User: The target is the divalent-cation tolerance protein CutA from the Bacteroidota/Chlorobiota group.

Target sequence: MEKNQDLQIVFVTTNHYENASMMARNIISEQLAACCSVVPNVTSFYNWEEKLIENNEYMMIIKTTAEKLNDLENRIQQLHEYEIPEIIAIPASSVSLSYLNWMNRVLPSNDNNL

Starting antibody Fv, numbered sequentially along its heavy (H:) and light (L:) chains: VH: DVQLQESGPSLVKPSQTLSLTCSVTGDSVTRVKWSWIRKFPGNRLEYMGYVQSGRGNVYNPSLKSRISITRDTSKNQYYLDLNSVTTEDTATYYCANFPPYYWGQGTLVTVSA VL: DIVLTQSPATLSVTPGNSVSLSCRASQSVNRNVHWYQQKSHESPRLLIKYANTLSSGIPSRFSGSGSGTDFTLSINSVETEDFGMYFCQQLYSPVHTFGGGTKLEIK

Advisor: The structures and binding effects discussed here may be plausible, but all are predictions, not measurements.

User: The first candidate has G to N at position H:56, F to H at H:98 and R to M at L:31. How does it fare?

Advisor: H:G56 has no stable target contact, H:F98 rests against target E81, and L:R31 lies along the similarly charged target R25. The candidate comes out behind in the prediction. H:N56 makes no lasting contact, L:M31 still meets R25, and H:H98 only grazes Q78 and E81, while H:V32 loses E81. Looser packing there may outweigh removing the charge repulsion, though no mutation is isolated.

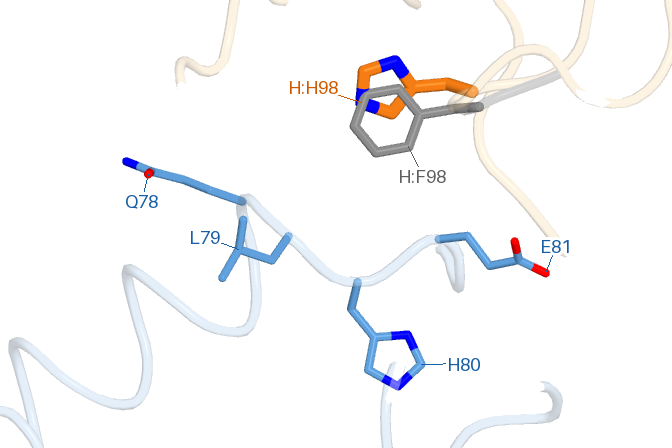
F to H at H:98 near target Q78, L79, H80 and E81, with the old side chain gray, the new one orange and the target blue. These views use one predicted model apiece and draw its polar contacts as dashes; a bond that most other predictions lack is treated as absent in the text.

User: What about Y to I at position L:50, in CDR-L2?

Advisor: The tyrosine lies against helical target residues E18 and M22. Replacing it is predicted to be harmful. Isoleucine reaches both, but contacts shift elsewhere, and hydrogen bonds to target N19 and N74 disappear. Tyrosine's broad ring may seat the antibody better.

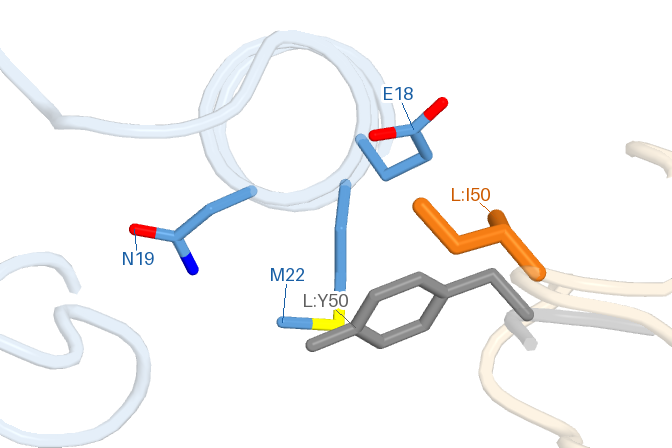
Y to I at L:50 beside target E18, N19 and M22.

User: And N to D at position L:32, in CDR-L1?

Advisor: The asparagine hydrogen-bonds to target N26. This candidate comes out ahead in the prediction and becomes the working design. Aspartate makes the same bond, so the contacts do not explain the gain.

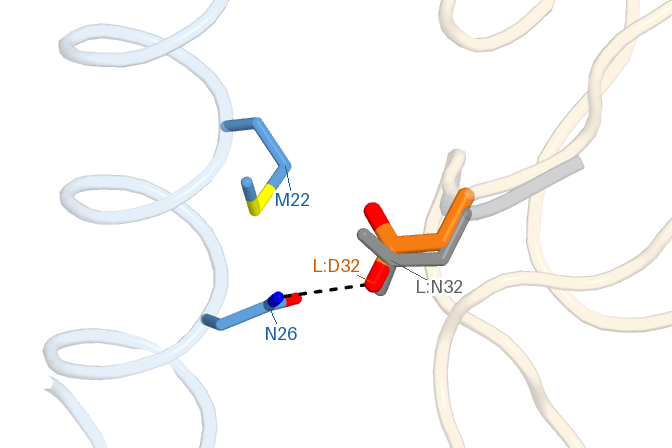
N to D at L:32 beside target M22 and N26.

User: What happens with V to F at position H:32 and Y to W at H:101?

Advisor: H:V32, in CDR-H1, touches target E81 and Y82, and H:Y101, in CDR-H3, hydrogen-bonds to target N19. The pair is predicted to be helpful, and both join the working design. H:F32 keeps valine's partners, while H:W101 trades the bond for packing across H16, E18 and N19. Hydrogen bonds also appear from H:R31 to Y46 and from the H:G54 backbone to E83. Larger rings probably fill the interface better, but the credit cannot be divided.

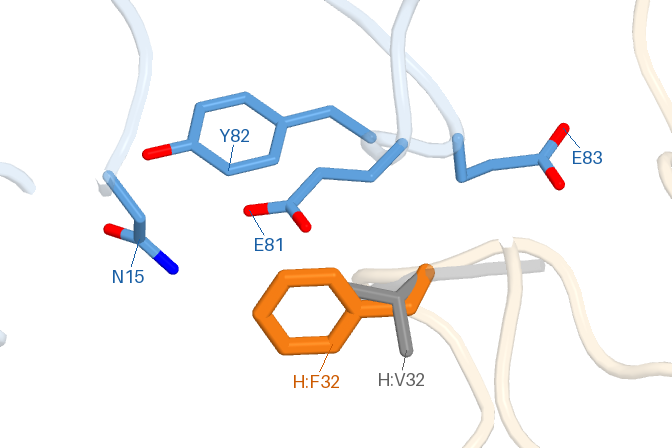
V to F at H:32 among target N15, E81, Y82 and E83.

User: How about S to W at position H:28 with R to Q at L:31?

Advisor: H:S28 hydrogen-bonds to target E49, and L:R31 sits against target R25. The candidate comes out level in the prediction, so neither mutation is kept. H:W28 spreads over W48, E49, K51 and I53, and L:Q31 meets R25 without repulsion. Those gains may be offset by lost hydrogen bonds, including serine's.

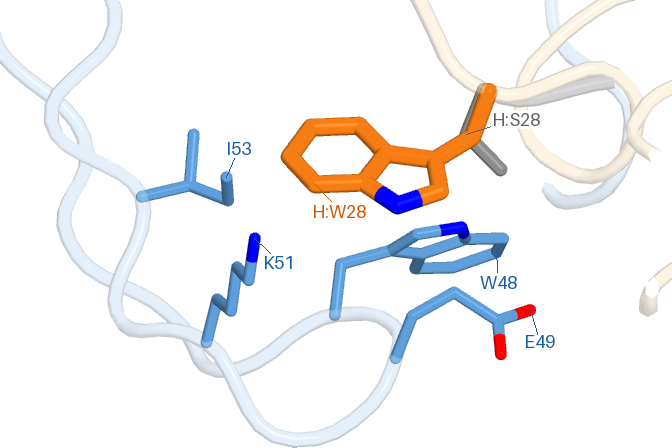
S to W at H:28 beside target W48, E49, K51 and I53.

User: What does F to G at position H:32 do?

Advisor: The phenylalanine nestles against target E81 and Y82. Its removal is predicted to be very harmful. No reliable bound arrangement emerges, so contacts cannot be described. Glycine probably leaves a cavity and loosens CDR-H1.

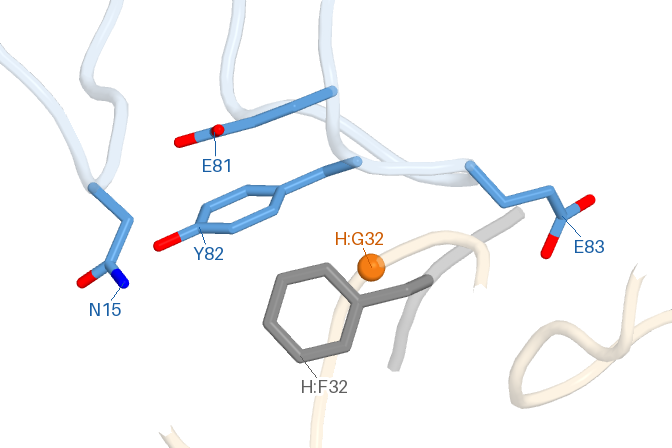
F to G at H:32, with target N15, E81, Y82 and E83.

User: And T to S at position H:30?

Advisor: The threonine hydrogen-bonds to target W48 and E49 and leans on E49. The mutation is predicted to be harmless, but brings no gain and is not kept. Serine preserves the bonds to both, suggesting that the hydroxyl matters more than the methyl.

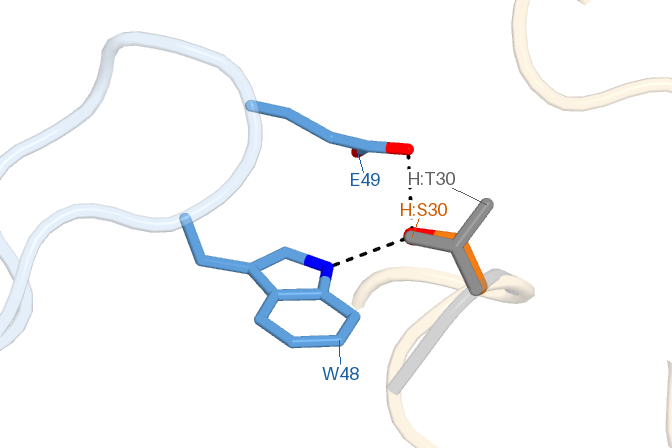
T to S at H:30 beside target W48 and E49.

User: How does L to F at position L:91 fare?

Advisor: This CDR-L3 leucine only brushes target L79. The candidate falls behind the working design in the prediction. Phenylalanine reaches M22, but L:K49 and L:T53 stop packing against E18. The ring may nudge the light chain away from its fit along that helix.

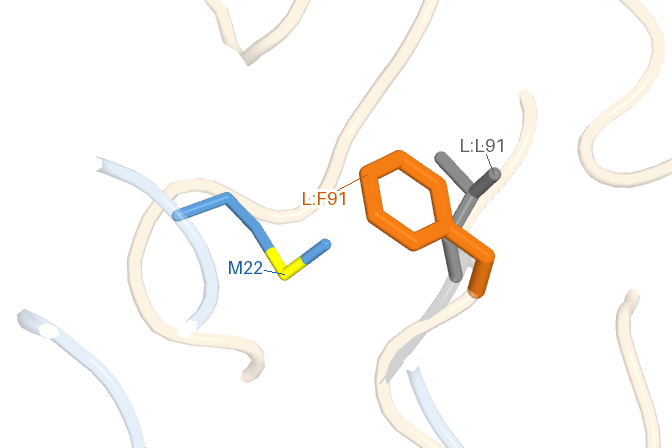
L to F at L:91 beside target M22.

User: What about F to S at position H:98?

Advisor: In the working design, this CDR-H3 ring rests against target H80. Serine is predicted to be harmful. It scarcely reaches E81, and although H:P99 now meets that residue, H:W101 loses N19 and H:G54 loses its bond to E83. As with histidine earlier, a smaller, more polar side chain seems to support this loop less well.

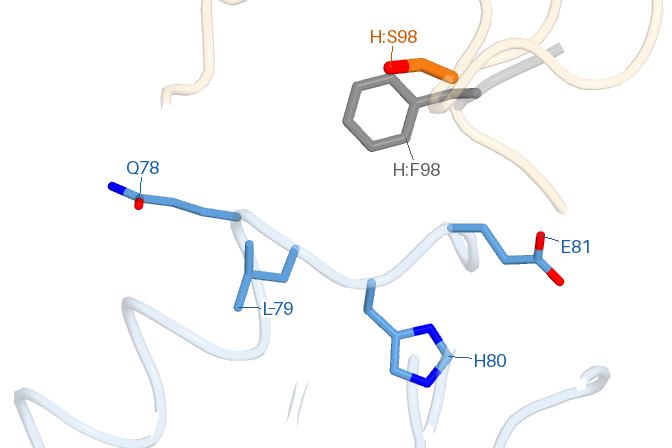
F to S at H:98 near target Q78, L79, H80 and E81.

User: Suppose we combine T to I at position H:30 with Y to H at L:50?

Advisor: H:T30 hydrogen-bonds to target W48 and E49, while L:Y50 covers target E18 and M22 and now also bonds to N19. This candidate comes out far behind in the prediction. Both replacements still touch the target, but those hydrogen bonds vanish. Losing the hydroxyls is a likely cause, though either mutation could dominate.

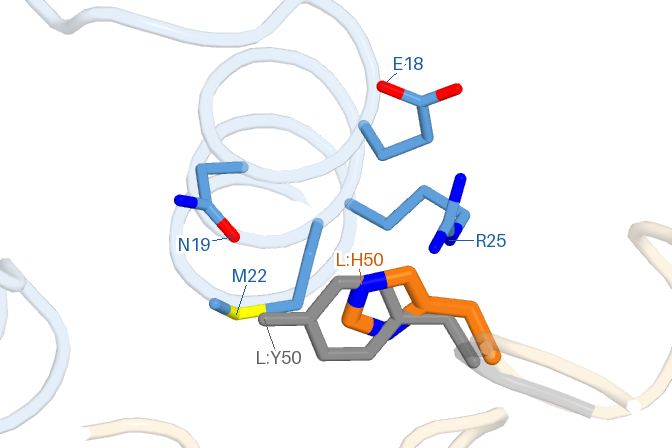
Y to H at L:50 beside target E18, N19, M22 and R25.

User: What of S to N at position H:28, T to S at H:30 and P to G at H:100?

Advisor: H:S28 bonds to target E49, H:T30 bonds to target W48 and E49, and H:P100 has no lasting contact. The combination comes out ahead in the prediction and becomes the working design. H:N28 and H:S30 retain those bonds, and H:G100 stays clear of the target. H:K33 and H:Q52 gain bonds to the backbones of Q78 and E83 respectively, H:P99 meets E81, and H:S53 loses a bond to E83. Serine alone changed little, so the gain may come from asparagine's reach, a more flexible CDR-H3, or the combination.

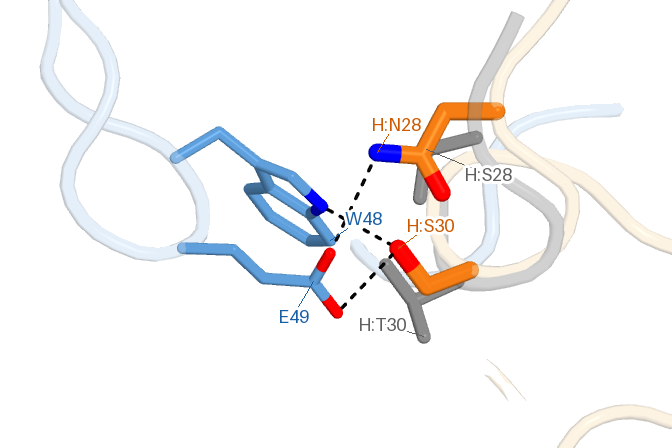
T to S at H:30 and S to N at H:28 beside target W48 and E49.

User: In this background, what does F to G at position H:32 do?

Advisor: The ring still sits against target E81 and Y82. The mutation is again predicted to be severely harmful. The complex has no dependable modelled arrangement, suggesting that the recent mutations cannot replace this side chain's support.

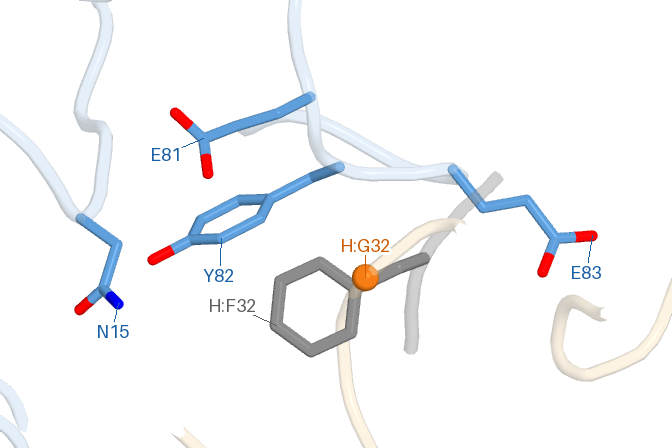
F to G at H:32 near target N15, E81, Y82 and E83.

User: And S to G at position H:53 with P to K at H:99?

Advisor: H:S53, in CDR-H2, bonds to target E83 through its backbone, and H:P99 touches target E81. The pair is predicted to be harmless, with no advantage, so the working design stands. Glycine keeps the backbone bond, and lysine keeps E81 while bonding to the L79 backbone. That gain may be cancelled as H:K33 loses Q78, H:Q52 loses E83 and H:W101 loses E18.

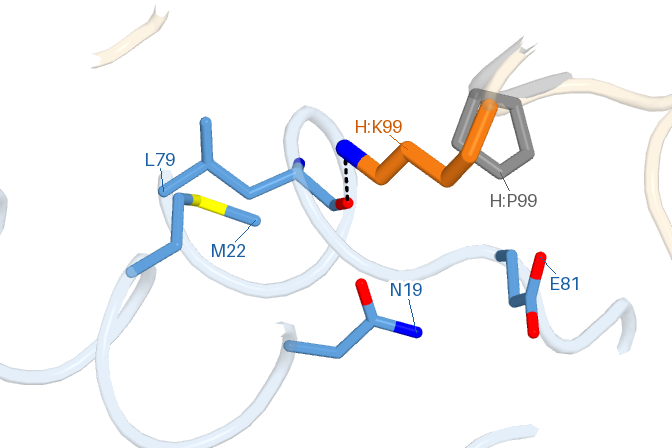
P to K at H:99 among target N19, M22, L79 and E81.

User: How about S to L at position H:30, D to N at L:32 and Y to Q at L:92?

Advisor: H:S30 bonds to target W48 and E49, and L:D32 to target N26. L:Y92, in CDR-L3, lies against target E30 and bonds to it, while its backbone bonds to R75. The prediction puts this candidate far behind. L:N32 keeps N26, and L:Q92 keeps tyrosine's bonds and adds N26, but loses the ring's packing. H:L30 merely rests on W48, and H:Q52 and H:G54 lose their bonds to E83. The missing serine hydroxyl and tyrosine ring are both plausible causes.

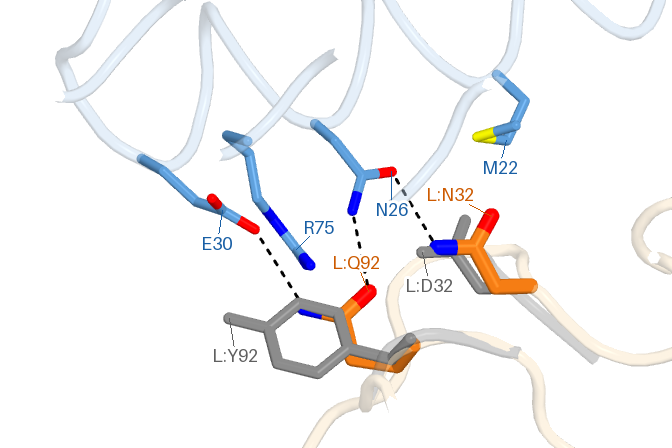
Y to Q at L:92 and D to N at L:32, with target M22, N26, E30 and R75.

User: What about D to N at position L:32 alone?

Advisor: The aspartate hydrogen-bonds to target N26. Reverting it is predicted to be harmless but no better, so aspartate stays. Asparagine makes the same bond. Aspartate's earlier advantage therefore seems uncertain or dependent on background, and the previous candidate's drop more likely comes from its other mutations.

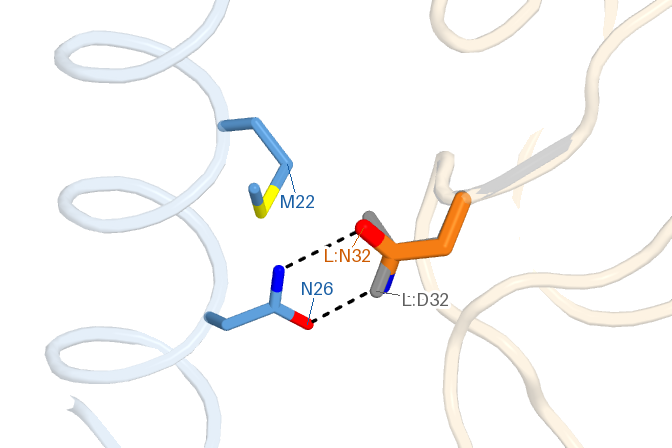
D to N at L:32 beside target M22 and N26.

User: Which design is best overall, and what does this target want?

Advisor: The working design, carrying H:N28, H:S30, H:F32, H:G100, H:W101 and L:D32, comes out far ahead of the start in the prediction.

Its sequence is: VH: DVQLQESGPSLVKPSQTLSLTCSVTGDNVSRFKWSWIRKFPGNRLEYMGYVQSGRGNVYNPSLKSRISITRDTSKNQYYLDLNSVTTEDTATYYCANFPGWYWGQGTLVTVSA VL: DIVLTQSPATLSVTPGNSVSLSCRASQSVNRDVHWYQQKSHESPRLLIKYANTLSSGIPSRFSGSGSGTDFTLSINSVETEDFGMYFCQQLYSPVHTFGGGTKLEIK

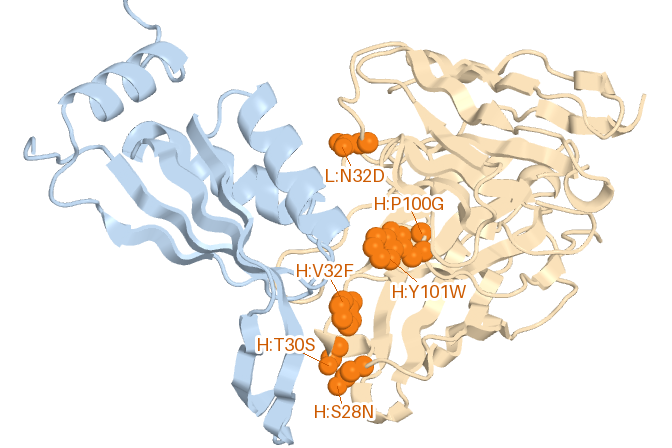
The final complex, with the target pale blue, the binder pale orange and side chains that differ from the start as orange spheres.

The predictions favor a firm hold on the target's H80 to E83 loop, with phenylalanines at H:32 and H:98. H:K33 bonds to the target backbone there, and H:R71 forms a salt bridge with E83, though neither was varied. Target W48 and E49 appear to want a small hydroxyl side chain at H:30, with a hydrogen-bonding neighbor such as H:N28.

Along the target's H16 to E30 stretch, the predictions favor tyrosine at L:50 and aspartate or asparagine at L:32. Tryptophan at H:101 and tyrosine at L:92 also appear suitable, though both were tested only alongside other mutations.

They argue most strongly against glycine at H:32, and also against serine at H:98, isoleucine at L:50 and phenylalanine at L:91. Branched hydrophobic residues at H:30 are suspect too, since both candidates carrying one fall far behind in the prediction.